Interviewer: What is the target?

Designer: It is a four helix bundle protein from Chloroflexota, possibly one domain of a longer chain.

Interviewer: The target sequence is MASGAELRERTKAYASRIIKLYSHLQQTHRFDDAAMVLGKQLLRSGTSVAANHREAKYTRSKADRIAKFNIILQELEESALWLELLNDHHMANAEGLRQVLDETNQLIGIFITSMKTLHSEQGDA

The starting design, a 65-residue minibinder, is MSDDFDWDGEWAIKNTAFSVKVFYEFTKEAFENGDIEQAEFSLKGFKEEVEKLEKLIKKYKEQQQ

Computed backbone of the complex, before any changes:
Amino acid sequence: MASGAELRERTKAYASRIIKLYSHLQQTHRFDDAAMVLGKQLLRSGTSVAANHREAKYTRSKADRIAKFNIILQELEESALWLELLNDHHMANAEGLRQVLDETNQLIGIFITSMKTLHSEQGDA
Amino acid sequence: MSDDFDWDGEWAIKNTAFSVKVFYEFTKEAFENGDIEQAEFSLKGFKEEVEKLEKLIKKYKEQQQ
Repeated sequence: MASGAELRERTKAYASRIIKLYSHLQQTHRFDDAAMVLGKQLLRSGTSVAANHREAKYTRSKADRIAKFNIILQELEESALWLELLNDHHMANAEGLRQVLDETNQLIGIFITSMKTLHSEQGDA
Repeated sequence: MSDDFDWDGEWAIKNTAFSVKVFYEFTKEAFENGDIEQAEFSLKGFKEEVEKLEKLIKKYKEQQQ
């Protein structure tokens, strides 16, 4: 299983990328209410991925860790929606948006597979 | 004046390289657990991420010119 520290660094980098996108929207679409609402929703959901992943470090059981990963997955799916809407309405560079969407999907895959591994492990901590 | 939110090649390569490592570990763990079908599935993911990484490196090199 990949190191928890490495994955926490990756989710932090994802959050930083989301912040950069939000700053970009503030510079280019400040007076577009839809863009700013989508940007704010994305800012919350995308940064919550990293925050919840950090909290998973302190879970006390396998079941609690799986529950936290499900929350992370929910935030990633929500983030994917906001990114898709930003892209559909051409509110930022399409290649940049698609890159963040690709990363969102990669993270979803990693957390799904990690939960499958946790479900199959023997013994409880 | 616009801040272009462009493709970030270094970020893409770093992320995909990490995914290659992750799917390798998933494959190894599945095999050690005796779950050969899960190991085969994870190995397919590993191969796909390696192919993606190769394409990303080529794209990155082309943009350095």

Where is the site?

Designer: It lies mainly along the target's helices, around Glu6 to His24 and Glu95 to Glu121. All structures and binding effects here come from modelling, and none is an experimental finding. Each step mutates the incumbent, the best binder so far, and is judged against it.

Interviewer: What about Gln38Phe? This residue on binder helix 2 only grazes target Thr117.

Designer: The predicted effect is strongly negative. No reliable pose emerges, and so faint a contact doesn't explain why. The starting design stays.

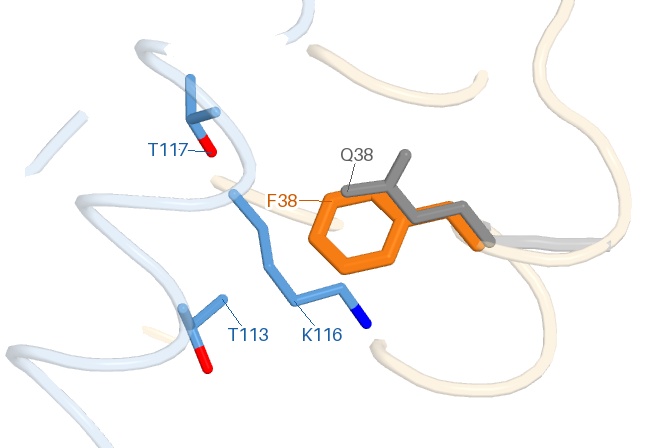
Gln38Phe, overlaid on the earlier pose near target Thr113, Lys116 and Thr117, with the old side chain gray, the new orange and target residues blue. Each close-up shows one of several predicted models, with close polar atoms joined by dashes; only those that persist from model to model count as bonds in the text.

Interviewer: And Lys52Gln, on the same helix, where the lysine brushes target Gln106?

Designer: The modelled interface deteriorates sharply, leaving no trustworthy pose, so it is dropped. The lost positive charge may matter near the target's acidic residues.

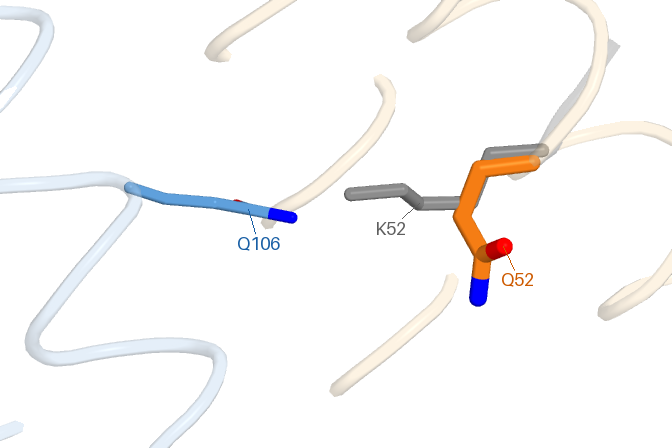
Lys52Gln overlaid on the earlier pose, beside target Gln106.

Interviewer: Phe23, on binder helix 1, has no steady target contact. What does Phe23Tyr do?

Designer: The modelled interaction gets much stronger, making this the incumbent. Tyr23 hydrogen-bonds to the backbone of target Gly109 and Ile110 and packs against Ile110 and Thr113. The added hydroxyl probably anchors the ring there.

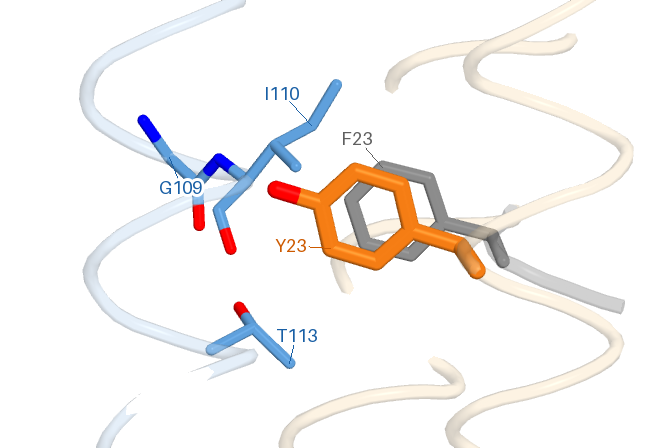
Phe23Tyr with target Gly109, Ile110 and Thr113.

Interviewer: Phe18Ser replaces a helix 1 ring lying against target Ser3, Glu6, Leu7 and Arg10. How does it fare?

Designer: It is predicted to be advantageous and is kept. Ser18 hydrogen-bonds to target Glu6 and Arg10, charged partners that plausibly suit a small hydroxyl better than a greasy ring.

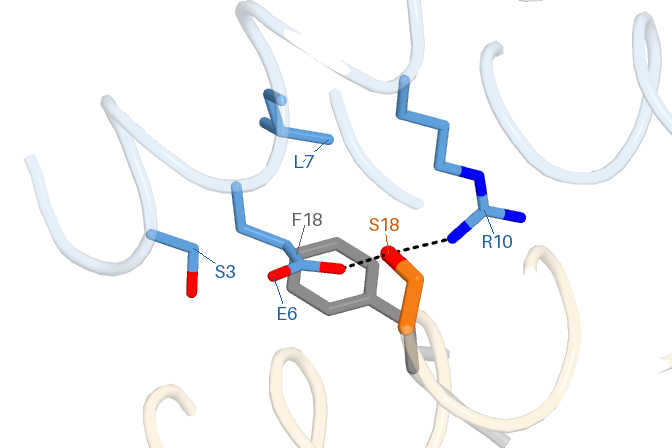
Phe18Ser with target Ser3, Glu6, Leu7 and Arg10.

Interviewer: Take Asp3Trp, Phe26Tyr and Asp35Leu together. The loop aspartates respectively graze target His24 and hydrogen-bond to Ser120, while Phe26 on helix 1 rests on target Ile110, Thr113 and Ser114.

Designer: The combination is predicted to be severely damaging and is discarded. With no dependable pose and no mutation tested alone, blame can't be assigned.

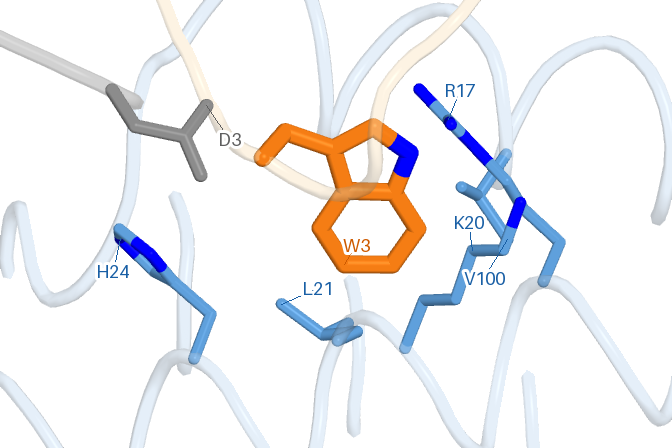
Asp3Trp overlaid on the earlier pose, near target Arg17, Lys20, Leu21, His24 and Val100.

Interviewer: What of Asp6Glu, Ser19Thr and Val22Tyr? The binder's loop Asp6 has a backbone hydrogen bond with target Arg17. On helix 1, Ser19 bonds to target Arg10, and Val22 touches target Ser3 and Ile110.

Designer: The modelled interface improves, and all three enter the incumbent. Binder Glu6 keeps the backbone bond. Thr19 bonds to target Arg10 and Gln106 and packs on Gln106 and Ile110. Tyr22 covers target Met1, Leu7 and Ile110 and bonds to the target's Glu6. Fuller hydrophobic packing may help, though no single mutation can take the credit.

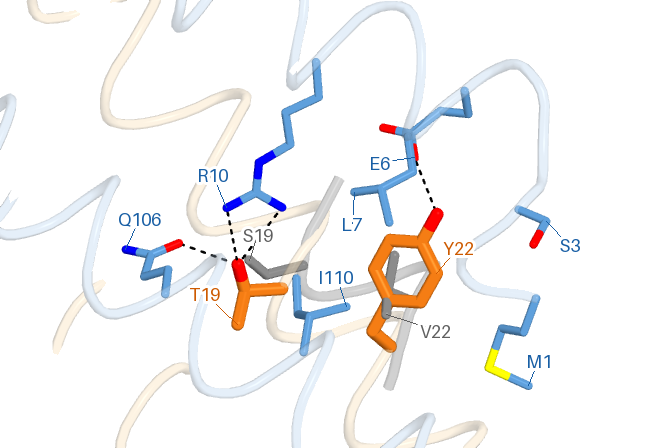
Val22Tyr and Ser19Thr with target Met1, Glu6, Leu7, Arg10, Gln106 and Ile110.

Interviewer: Does Tyr22Phe matter, removing the hydroxyl that bonds to target Glu6?

Designer: It is predicted to be tolerated, without displacing the incumbent. Phe22 still packs on target Leu7 and Ile110, so the hydroxyl looks dispensable.

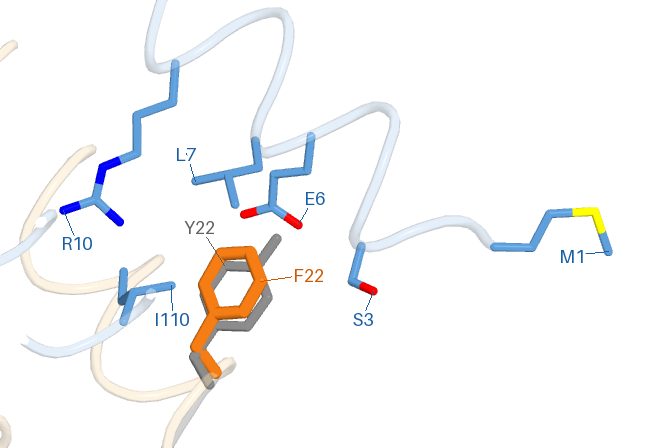
Tyr22Phe with target Met1, Glu6, Leu7 and Ile110.

Interviewer: Suppose Tyr22Phe comes with Glu49Asp and Lys52Arg. On binder helix 2, Glu49 leans on target Gln106, and Lys52 now forms a salt bridge with target Asp102.

Designer: The predicted effect is neutral, and the incumbent stands. Phe22 packs as in the previous step, while Asp49 and Arg52 only skim the target. The salt bridge seems optional, at least with a positive charge retained.

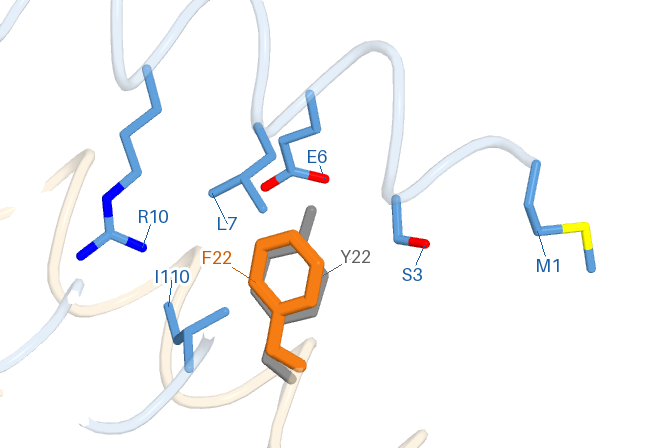
Tyr22Phe with target Glu6, Leu7, Arg10 and Ile110.

Interviewer: Consider Glu6Gln, Trp7Lys and Asp8Asn in the binder's opening loop. Residues 6 and 8 make backbone bonds with target Arg17 and Gln99 respectively, and Trp7 lies against target Glu95 and Gln99.

Designer: The modelled interaction gets far weaker, so none is kept. Gln6 and Lys7 lose steady contact, though Asn8 bonds to target Arg17. Losing the indole, or negative charge near that arginine, could be responsible, but this step can't separate them.

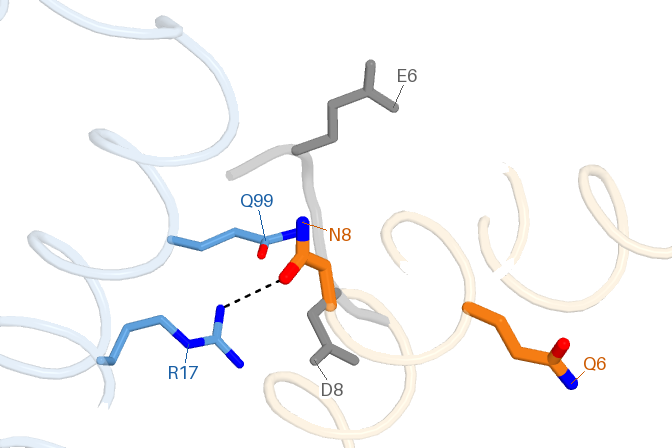
Glu6Gln and Asp8Asn near target Arg17 and Gln99, with the old binder overlaid on the new pose.

Interviewer: And Ser42Asn, where binder helix 2 just reaches target Thr113?

Designer: The modelled interface is about as good, so the incumbent remains. Asn42 is equally peripheral, which probably explains it.

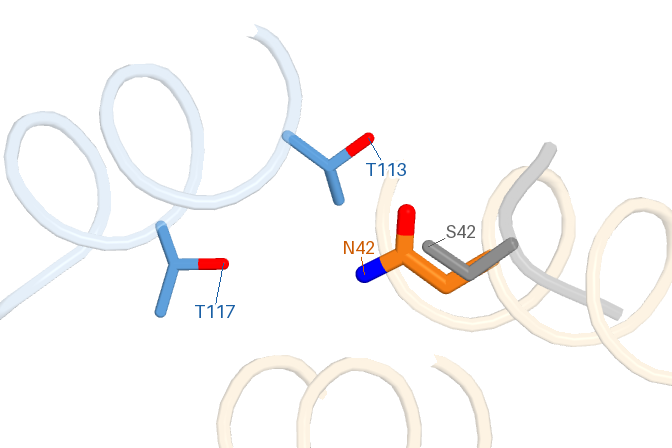
Ser42Asn near target Thr113 and Thr117.

Interviewer: Trp11 on helix 1 packs against target Arg17, Gln99, Val100 and Glu103. What happens with Trp11Leu?

Designer: It is predicted to be tolerated, but isn't adopted. Leu11 only brushes target Arg17 and Gln99. The contacts don't explain why losing so much packing costs so little.

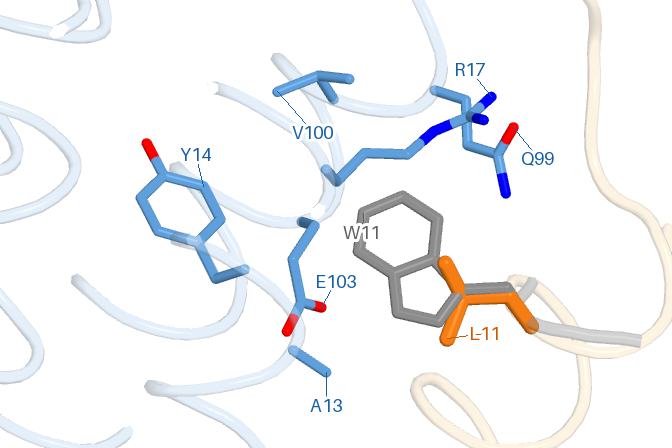
Trp11Leu with target Arg17, Gln99, Val100 and Glu103.

Interviewer: How about Gln64Leu, at the end of helix 2, with no steady target contact?

Designer: Predicted binding is essentially unchanged, and the incumbent holds. Leucine makes no lasting contact either, presumably being too distant.

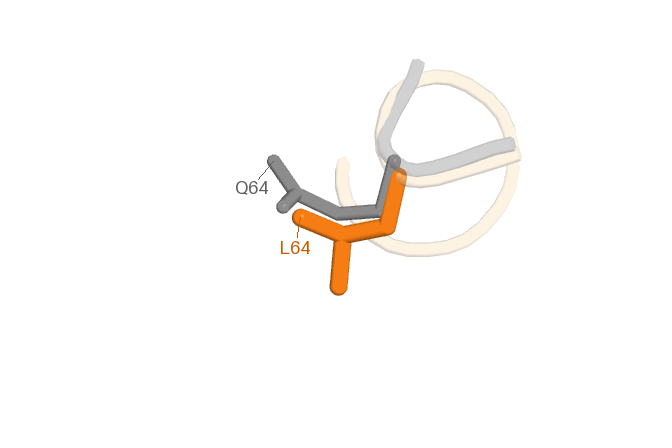
Gln64Leu, with no target residue close enough to draw.

Interviewer: Phe41Asn changes a helix 2 ring that grazes target Thr113 and Lys116. Does that register?

Designer: The predicted effect is negligible, so Phe41 stays. Asn41 has no steady contact, suggesting the ring adds little.

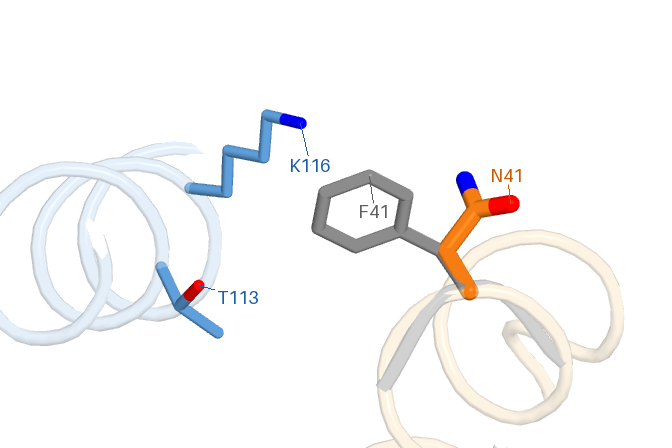
Phe41Asn near target Thr113 and Lys116.

Interviewer: What about Asp8Tyr, Phe41His and Glu49Tyr together? The old residues respectively bond through the backbone to target Gln99, graze Thr113 and Lys116, and pack on Gln106.

Designer: The modelled interaction holds level, and the incumbent continues. Tyr8 keeps the backbone bond, Tyr49 still meets target Gln106, and His41 loses contact. These positions appear permissive.

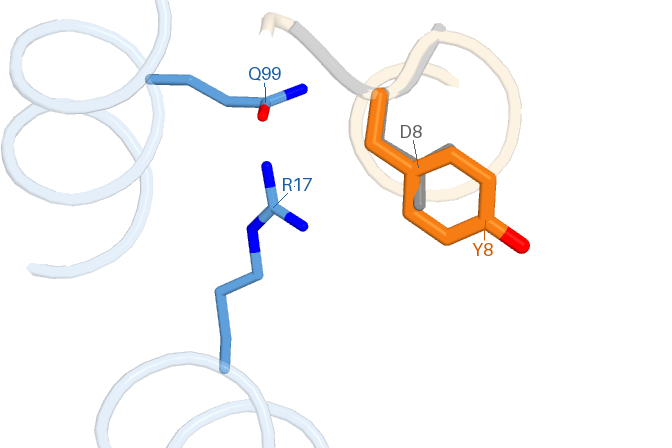
Asp8Tyr with target Arg17 and Gln99.

Interviewer: In the incumbent, Tyr23 only lightly touches target Gly109, Ile110 and Thr113. What does Tyr23Gln do?

Designer: The modelled interface deteriorates, and tyrosine is retained. Gln23 finds no steady contact. A flexible polar chain probably can't replace the rigid ring, though the loss is more than such light contacts would suggest.

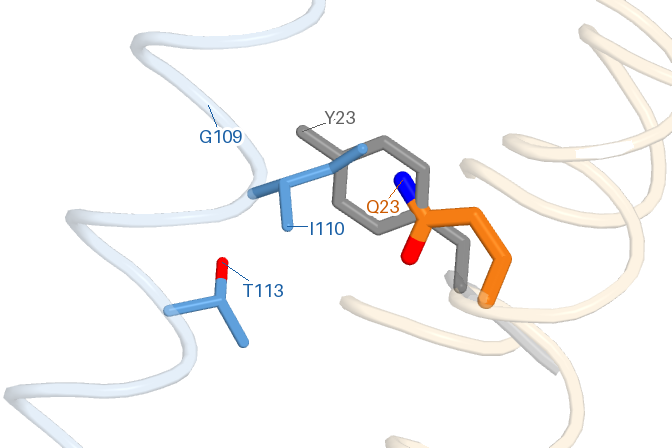
Tyr23Gln with target Gly109, Ile110 and Thr113.

Interviewer: Asn15 on helix 1 packs against and hydrogen-bonds with target Arg10 and Glu103. What about Asn15Gln?

Designer: The predicted effect is negative, so asparagine stays. Gln15 touches both and bonds to Arg10, but loses the bond to Glu103. The extra methylene likely misplaces the amide.

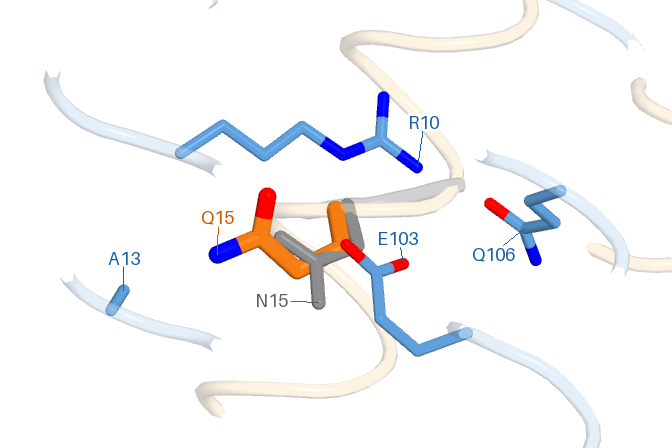
Asn15Gln with target Arg10, Ala13, Glu103 and Gln106.

Interviewer: And Asp8Gln, at the loop position whose backbone bonds to target Gln99?

Designer: It is predicted to be tolerated, with no change of incumbent. Gln8 keeps that bond and packs on target Arg17. As with tyrosine, a backbone contact seems indifferent to the side chain.

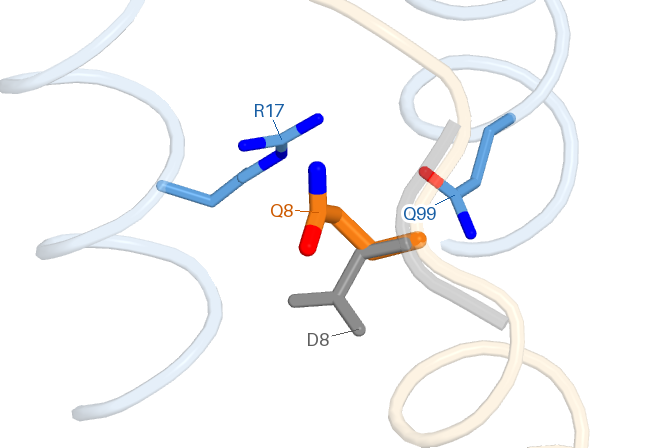
Asp8Gln with target Arg17 and Gln99.

Interviewer: What does Tyr23Lys do to that light contact with target Gly109, Ile110 and Thr113?

Designer: The modelled interaction gets much weaker, and the mutation is dropped. Lys23 makes no steady contact, and binder Thr16 and Thr19 lose contacts with target Gln106. A charge probably suits this uncharged patch poorly. With phenylalanine and glutamine also inferior, ring and hydroxyl both seem to count.

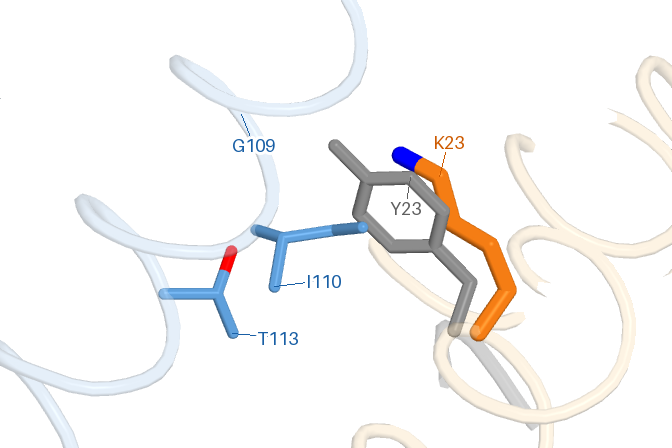
Tyr23Lys with target Gly109, Ile110 and Thr113.

Interviewer: Which design is best overall?

Designer: The one carrying Asp6Glu, Phe18Ser, Ser19Thr, Val22Tyr and Phe23Tyr. Its interface is confidently modelled and predicted to be far better than the start.

Its sequence is MSDDFEWDGEWAIKNTASTVKYYYEFTKEAFENGDIEQAEFSLKGFKEEVEKLEKLIKKYKEQQQ

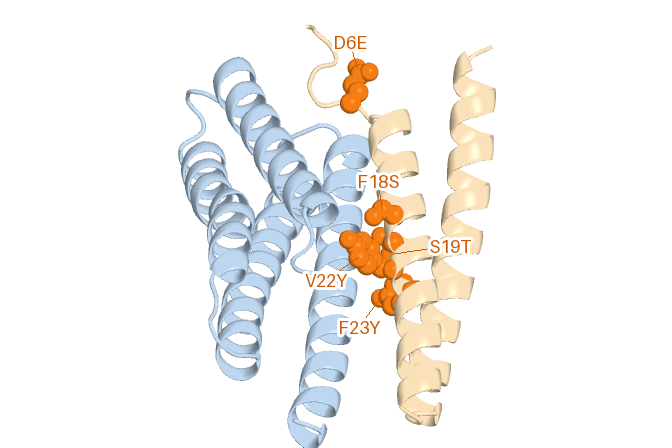
The final complex, with the target pale blue, the binder pale orange and side chains that differ from the start as orange spheres.

Interviewer: So what does this target want from a binder?

Designer: The predictions favor a binder whose helix 1 matches polar and hydrophobic patches in turn. Short polar side chains, Asn15, Ser18 and Thr19, suit target Arg10 and its neighbors Glu6, Glu103 and Gln106. Around target Ile110, they favor tyrosine at binder position 23, with either tyrosine or phenylalanine at 22. Binder Phe26 packs there too, while Phe5 and Trp7 hold the other end, near target Leu21 and Gln99 respectively, though none is tested alone.

Binder positions 8, 11, 41, 42, 49 and 64 accept some change. The predictions argue against phenylalanine at 18 or 38, glutamine at 15, 23 or 52, lysine at 23, and stripping the opening loop of its tryptophan and neighboring acidic residues together.